# Varying an antibody Fv against Cas2

The target is Cas2, a bacterial CRISPR-associated endoribonuclease. Its site consists mainly of a helix, the loop that follows it and neighbouring strands.

Target sequence: MWILAIYDICEPRRLNRVAKILKDYGYRVQKSKFEIEVSDRSFAELRTRIAGVIEDSVDGVKYIPLCDRCRGKTEIIGLGRYVDPDHEFVIV

Starting Fv: VH: QVQLVQSGAEVKKPGASVKVSCKAFGYGFDVSIIHWVRQAPGQGLEWVGWIIIVDDNTRYAQKFQGRVTMTRDTSISTAYMELSRLRSDDTAVYYCARLLYVIFDYEISWGQGTMVTVSS VL: DIQMTQSPSSVSASVGDRVTIACQASQYINNKLNWYQQRPGKAPQLLIYKASNLESGVPSRFSGSGSGTDFTLTINSLQPEDFATYYCQQYLIKRWTFGGGTKLEIK

A model of the two together, with the target as the first chain:
């Protein structure tokens, strides 16, 4: 299943660690937004790893499910995108 | 369903250490959060800390910082809590509780508890 | 820390009565609240999660309500097995905190 992960992390070191974890499951699409593809088990793993890194009294993460129809209707405007140098190709 | 089985009751002297085990049966130990909670006789529930099994990350309540250590052995699906420099007010039942995320929800299971008695 | 204030600390009631137990969080916790039943000498057992959802196998006479900071556990038509201690617990943050408990005693 596809998930949009949106995060707001108050401290730069935790911010970088959240991003490093999310890279194991998908791609950064904007500064603090990842699109990830996960199974039930890998989503449990991801949520557990993120829970261990964030300071949940001041940080926040949202996981928004993306059905196939909703993903197909997504509109991209402009040239602003994140390019992840660790991947074989860039998704735009 | 997940079943958590804890080690047996312990009697300790002040100043000693105790190590309580919590063995998980069933699915998902490696992607779980194990919380430890204690209950002094006739008292309420007090959170001690958690361990994230997948990456061995821990967080302890300030009251226990420096005296508690939480570890795990994934090969036998077992979490541990060690409490050092025991005092009489550490006498309590110690519970492990497992939190496992499922699709946009969670499962929580409790161990049966381990009585730790600290007396001279 | 998010403090959980539970009231009353004890209540005496008869079989068949309706009982309500209140729990208040010191901060907004959305619906991230559990209710537990604990019988003497036993581990806490989850009754209600997400403030209002009955755990599997829990009788329909139990219900939970509330959101934000104010929550209520209601037991309709008390049965003999319902005499126990009840705890609320927030899980919005992983540093779990519990209410002080409500002991439900037979009148």
């Amino acid at each position: 299943m596809w998930i949009l992960a949106i995060y707001d992390i108050c401290e730069p070191r935790r911010l970088n660690r959240v991003a490093k974890i999310l890279k194991d499951y998908g791609y950064r699409v904007q500064k603090s937004k990842f699109e990830i593809e996960v199974s039930d088990r890998s989503f449990a793993e991801l949520r557990t790893r993120i829970a261990g890194v964030i300071e949940d009294s001041v940080d926040g993460v949202k996981y928004i499910p993306l059905c196939d129809r909703c993903r197909g209707k997504t509109e991209i405007i402009g040239l602003g995108r994140y390019v992840d140098p660790d991947h074989e190709f860039v998704i735009v | 369903q997940v079943q958590l089985v804890q080690s047996g009751a312990e009697v300790k002297k002040p100043g000693a250490s105790v190590k309580v085990s919590c063995k998980a049966f069933g699915y998902g130990f490696d992607v779980s959060i194990i919380h430890w909670v204690r209950q002094a006789p006739g008292q309420g529930l007090e959170w001690v800390g958690w361990i994230i099994i997948v990456d061995d990350n821990t967080r302890y309540a300030q009251k226990f910082q420096g005296r508690v250590t939480m570890t795990r052995d994934t090969s036998i699906s077992t979490a541990y809590m060690e409490l050092s420099r025991l005092r009489s007010d550490d006498t309590a039942v110690y519970y492990c509780a497992r939190l496992l995320y499922v699709i946009f929800d969670y499962e929580i299971s409790w161990g049966q508890g381990t009585m730790v008695t600290v007396s001279s | 820390d998010i403090q959980m204030t539970q009231s009353p600390s004890s209540v005496s009631a008869s079989v068949g009565d309706r009982v309500t137990i209140a729990c208040q969080a010191s901060q907004y916790i959305n619906n991230k609240l559990n209710w537990y039943q604990q019988r003497p000498g036993k581990a806490p057992q989850l009754l209600i999660y997400k403030a209002s959802n009955l755990e599997s196998g829990v009788p329909s006479r139990f219900s939970g309500s509330g959101s934000g900071t104010d929550f209520t556990l209601t037991i309709n038509s008390l049965q003999p097995e319902d005499f126990a201690t009840y705890y609320c617990q927030q899980y919005l943050i992983k540093r779990w905190t519990f209410g002080g408990g409500t002991k439900l005693e037979i009148k």

All structures and outcomes here are computed predictions, untested by experiment. Numbering is sequential along each chain. Binder residues are marked VH or VL, and unmarked residues belong to Cas2.

At the start, CDR-H1 and CDR-H2 lie along the helix between R41 and G52, CDR-H3 reaches from the helix to P65, and CDR-L3 meets the loop at D56. This design is the first running best.

## Trial 1

Q: If VH V54I + Y101V go into the binder, is the modelled complex more or less stable?

A: About equally stable, so the starting design stays. VH I54 packs against E45, T48 and R49, which valine only grazes, while VH V101 loses tyrosine's contact with T48. VH V31 also loses its backbone hydrogen bond to T48, and VH I52 its contact with G52. Gains and losses may cancel.

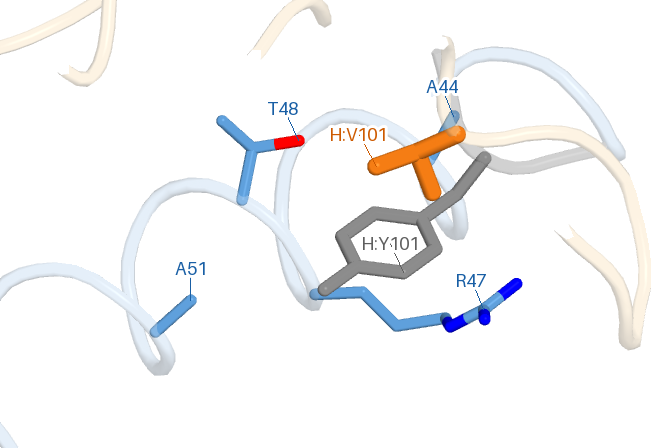
VH Y101V, with the old side chain gray, the new one orange, and target A44, R47, T48 and A51 blue. Only one of the repeated predictions is pictured each time, with dashes for its possible hydrogen bonds; the discussion ignores those that don't recur across predictions.

## Trial 2

Q: True or false: compared with the running best, VH Y101R + VL L92D change predicted binding very little.

A: False; predicted binding deteriorates sharply, and neither is kept. The binder can no longer be placed reliably. Arginine replaces a ring lying against positive R47, and aspartate replaces a leucine near negative D56, so either could introduce repulsion.

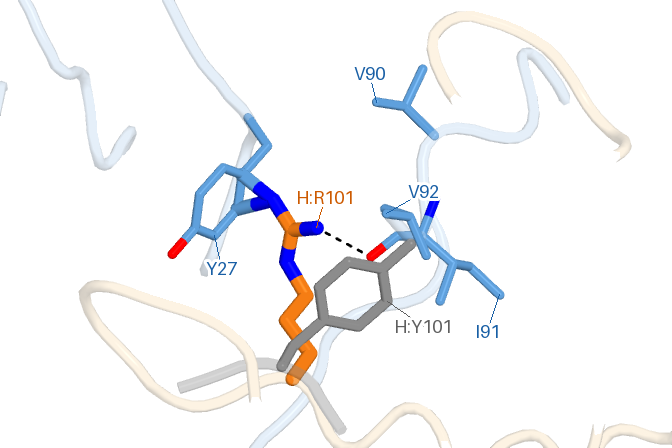
VH Y101R, with the old binder overlaid on the new pose, beside target Y27, V90, I91 and V92.

## Trial 3

Q: What happens to predicted affinity when VH Y101F + I103N are introduced?

A: It rises, making this the running best. VH F101, lacking the hydroxyl, still rests on R47 and T48. VH N103 gives up isoleucine's packing against M1 and D40 and forms a backbone hydrogen bond to R47, as VH V102 loses one. Either substitution could supply the gain.

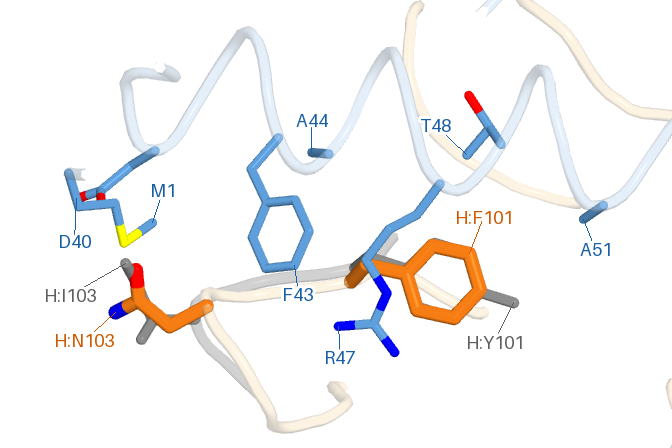
VH Y101F + I103N among target M1, D40, R47 and T48.

## Trial 4

Q: With VH D30V + F101W, would the complex be more or less stable?

A: Less stable, by prediction, and both are dropped. VH D30 only brushes R41 in the running best, and valine makes no lasting contact. Tryptophan keeps R47 but loses T48. The missing charge, the bulkier ring or both may be responsible.

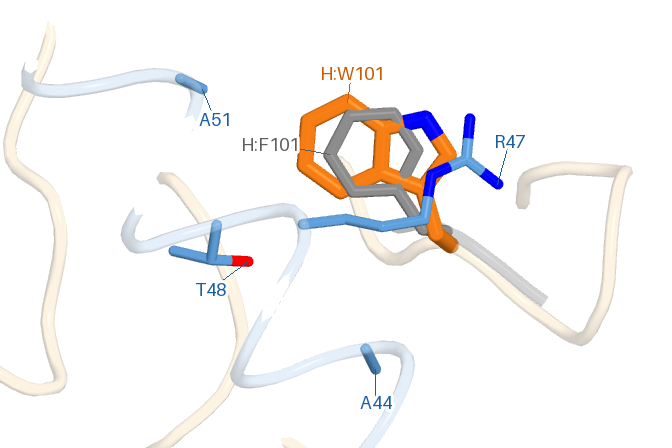
VH F101W beside target A44, R47, T48 and A51.

## Trial 5

Q: True or false: VH V31I makes little difference to computed binding.

A: False; computed binding improves, and the substitution joins the running best. Valine lies against A44 and E45, whereas isoleucine covers R41 and E45 and has a backbone hydrogen bond to T48. One extra carbon probably fits better against the nonpolar stems of those long, charged side chains.

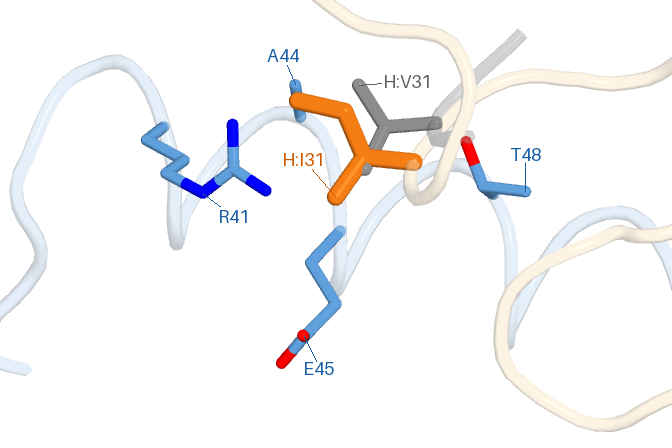
VH V31I with target R41, A44, E45 and T48.

## Trial 6

Q: How does predicted affinity respond to VH D55L?

A: It holds steady, and the running best stands. Aspartate hardly reaches R49, while leucine settles against R49 and G52. However, VH I52 loses its packing on T48, which may offset the added contact.

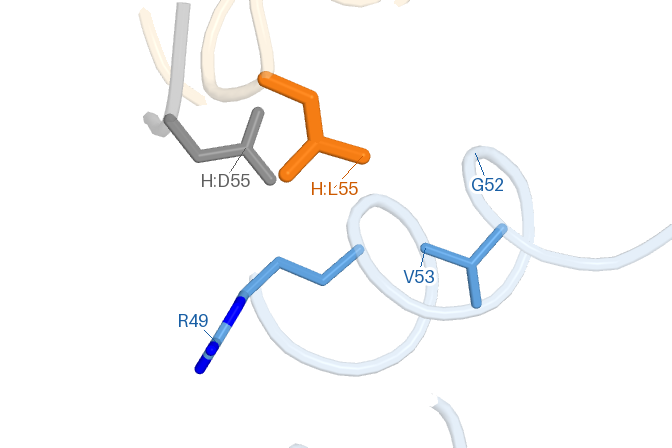
VH D55L near target R49, G52 and V53.

## Trial 7

Q: If VH I33W goes in, is the modelled complex more or less stable?

A: Less stable, so isoleucine stays. Tryptophan preserves the contact with T48 and adds A51, so the contacts alone do not explain the decline. The large ring may be hard to accommodate.

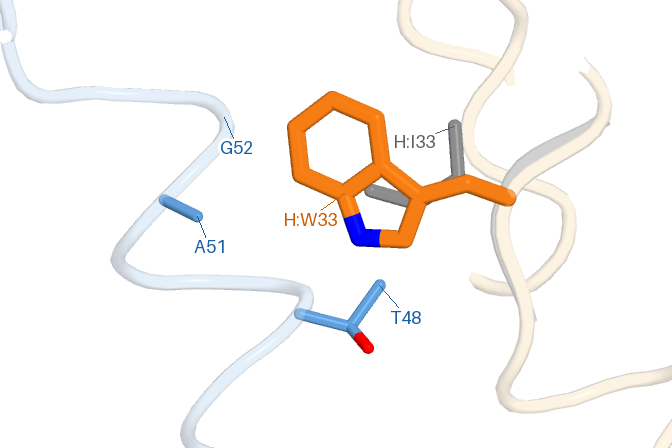
VH I33W beside target T48, A51 and G52.

## Trial 8

Q: True or false: VH D30Y + I31V leave predicted binding nearly unchanged.

A: False; it deteriorates, and the pair is discarded. Tyrosine forfeits the salt bridge to R41 and merely grazes E45, while valine withdraws from R41 to A44. The second substitution reverses the gain of trial 5, and losing the charge pair plausibly adds to the cost.

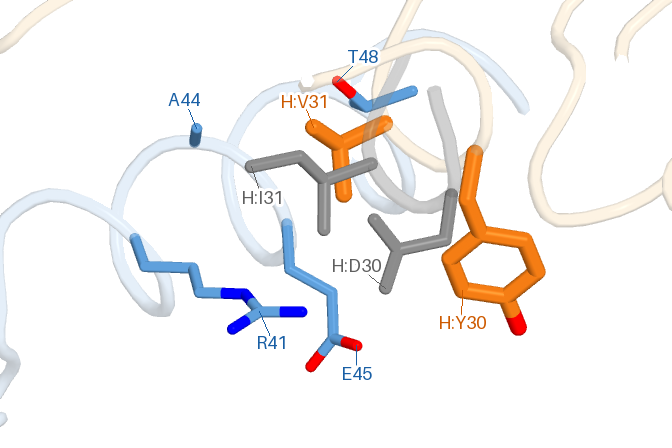
VH D30Y + I31V with target R41, A44, E45 and T48.

## Trial 9

Q: What happens to affinity when VH F101Y + N103D enter the binder?

A: Predicted affinity stays about level, and neither is carried forward. Tyrosine keeps A44, R47 and T48 but lacks phenylalanine's contact with A51. VH D103 retains the backbone hydrogen bond to R47 but sits near like-charged D40, and VH D105 loses its own backbone bond to R47. The contacts do not show why these changes cost so little.

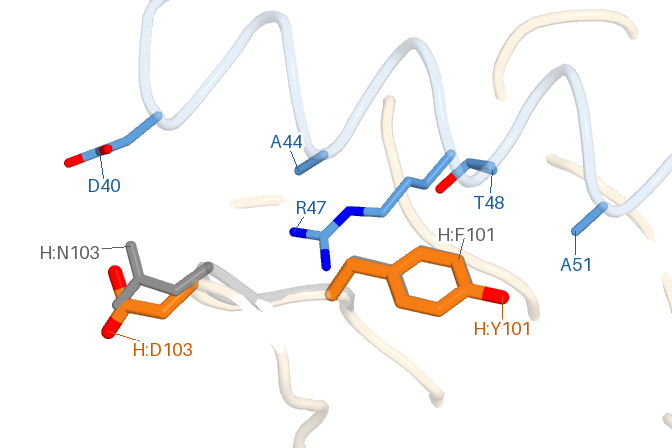
VH F101Y + N103D among target D40, A44, R47, T48 and A51.

## Trial 10

Q: Would VH D30P + N103S make the computed complex more or less stable?

A: Less stable, leaving the running best unchanged. Serine keeps the backbone hydrogen bond to R47, but proline abandons the R41 salt bridge and finds no steady partner. That loss seems the likelier cause, and proline may also constrain the loop.

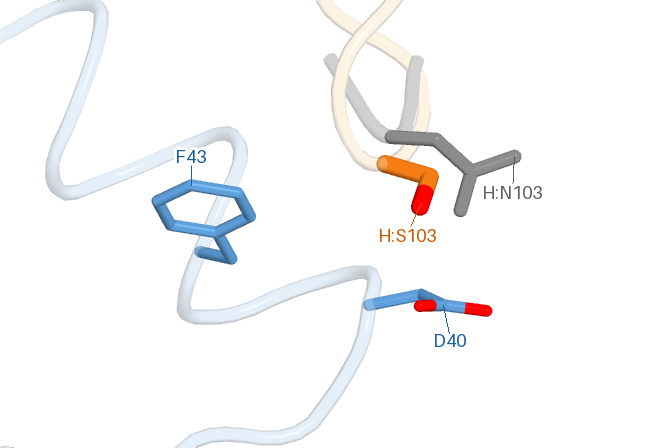
VH N103S near target D40 and F43.

## Trial 11

Q: True or false: VH R59Y + F104R have little effect on modelled binding.

A: False; it weakens, and both are set aside. VH F104 nestles against I3, F43, Y63 and P65, a hydrophobic patch probably ill suited to arginine, which only skims R47 and P65. VH Y59 loses a light contact with E55. A new salt bridge from VL R95 to E55 apparently cannot compensate.

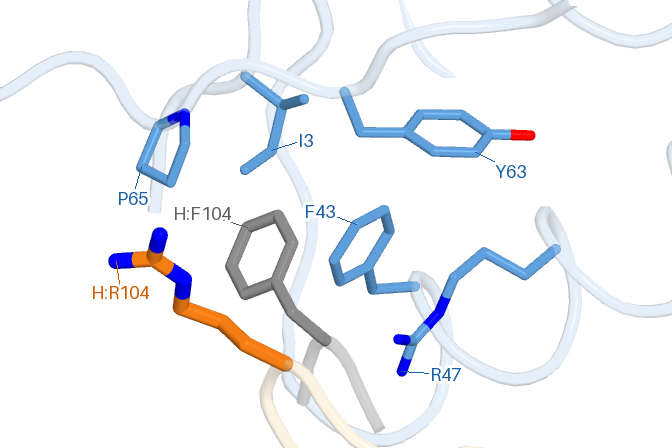
VH F104R with target I3, F43, R47, Y63 and P65.

## Trial 12

Q: What does introducing VH Y27F + I52D do to predicted affinity?

A: It falls steeply, with no dependable binding arrangement, so neither is kept. VH Y27 has only marginal contact with R41, whereas VH I52 lies against T48 and G52. Burying a charge against that uncharged surface is a plausible cause, though the pair leaves this unproven.

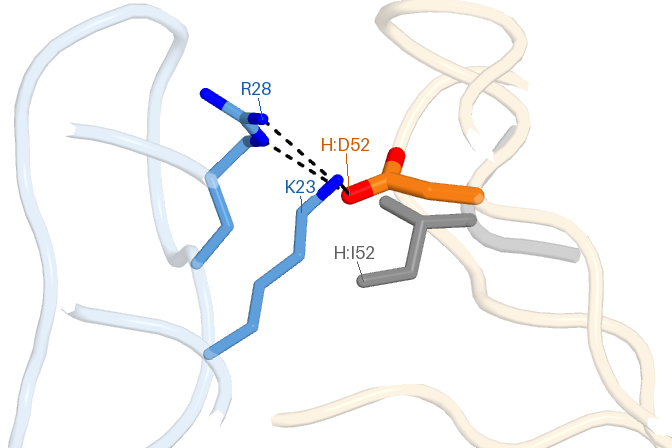
VH I52D, with the old binder overlaid on the new pose, beside target K23 and R28.

## Trial 13

Q: With VH I31W, is the predicted complex more or less stable?

A: Much less stable, and isoleucine remains. Tryptophan retains E45 and the backbone hydrogen bond to T48, but the packing against R41 disappears, along with the salt bridge from VH D30. Its bulk seems to disrupt both holds on that arginine.

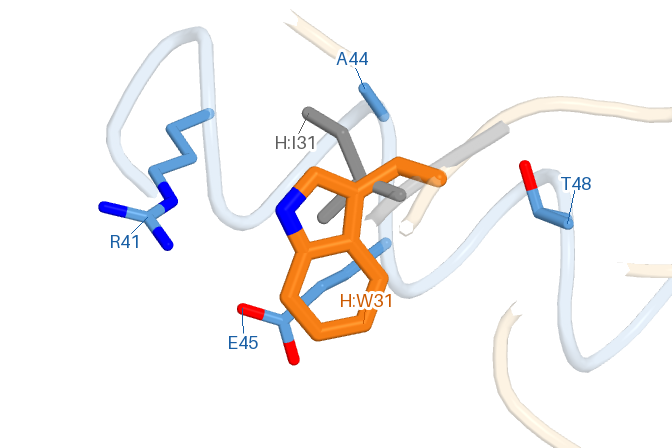
VH I31W beside target R41, A44, E45 and T48.

## Trial 14

Q: True or false: compared with the running best, VH I31R changes binding very little.

A: False; predicted binding deteriorates greatly, and the substitution is dropped. Arginine touches R41 and A44 but loses the E45 packing and the backbone bond to T48. Its charge ends up near positive R41, so repulsion probably compounds those losses.

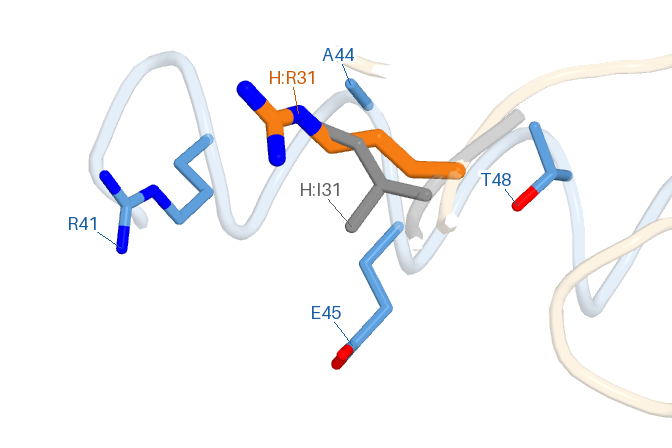
VH I31R among target R41, A44, E45 and T48.

## Trial 15

Q: What happens to computed affinity with VH I52N + VL K94S?

A: It rises, and this becomes the running best. VH N52 trades packing on T48 and G52 for a hydrogen bond to the T48 backbone, while VH V54 gains contact with T48. VL S94 gives up lysine's salt bridge to E55 and bond to the G52 backbone, but keeps the backbone hydrogen bond to D56 and adds another bond to that residue. Compact, neutral polar groups may suit both places, though their contributions cannot be separated.

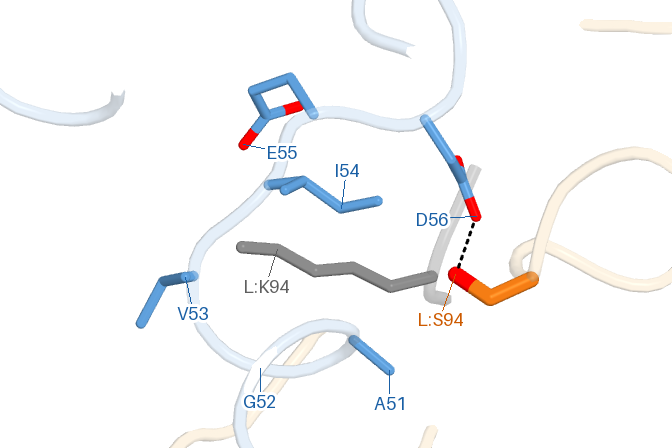
VL K94S along target A51, G52, V53, I54, E55 and D56.

## What Cas2 wants from a binder

The overall best is the trial 15 design, carrying VH V31I + I52N + Y101F + I103N and VL K94S. It is predicted to bind far better than the start, with a confidently modelled interface.

Final Fv: VH: QVQLVQSGAEVKKPGASVKVSCKAFGYGFDISIIHWVRQAPGQGLEWVGWINIVDDNTRYAQKFQGRVTMTRDTSISTAYMELSRLRSDDTAVYYCARLLFVNFDYEISWGQGTMVTVSS VL: DIQMTQSPSSVSASVGDRVTIACQASQYINNKLNWYQQRPGKAPQLLIYKASNLESGVPSRFSGSGSGTDFTLTINSLQPEDFATYYCQQYLISRWTFGGGTKLEIK

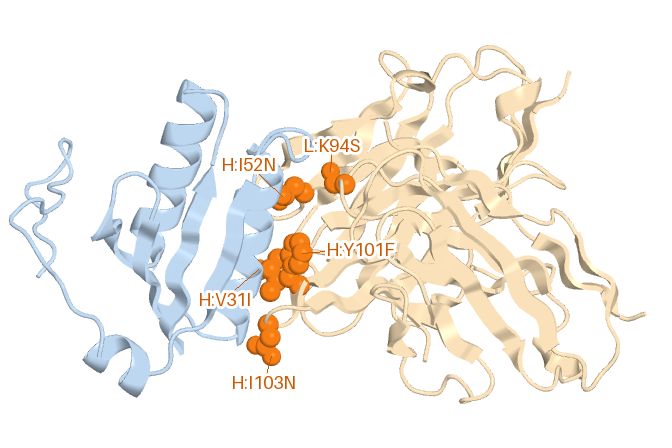
The whole final complex, with Cas2 pale blue, the binder pale orange and side chains that differ from the start as orange spheres.

Around R41 and E45, the predictions favor aspartate at VH 30 for a salt bridge and a medium-sized aliphatic side chain at VH 31, where isoleucine gives the only gain traced to a single substitution. Around T48, they favor modest hydrophobic residues at VH 33 and VH 54, with a neutral hydrogen-bonding asparagine at VH 52.

In CDR-H3, the favored design lays phenylalanine at VH 101 across A44, R47 and T48, although tyrosine and valine are tolerated there in paired substitutions. VH F104 covers the hydrophobic patch around F43, while VH N103 and VH D105 hold R47 through backbone hydrogen bonds. Toward the target's loop, the preferred contacts are polar: VH N57 with G52, VH R59 with E55, and small VL S94 with D56, against which VL I93 also packs.

The predictions argue most directly against tryptophan at VH 31 or VH 33 and arginine at VH 31. Less certainly, because the evidence comes from pairs, they disfavor removing the acid at VH 30, adding one at VH 52 or VL 92, and placing arginine at VH 101 or VH 104. On this surface, matching size and charge appears to matter more than simply adding contacts.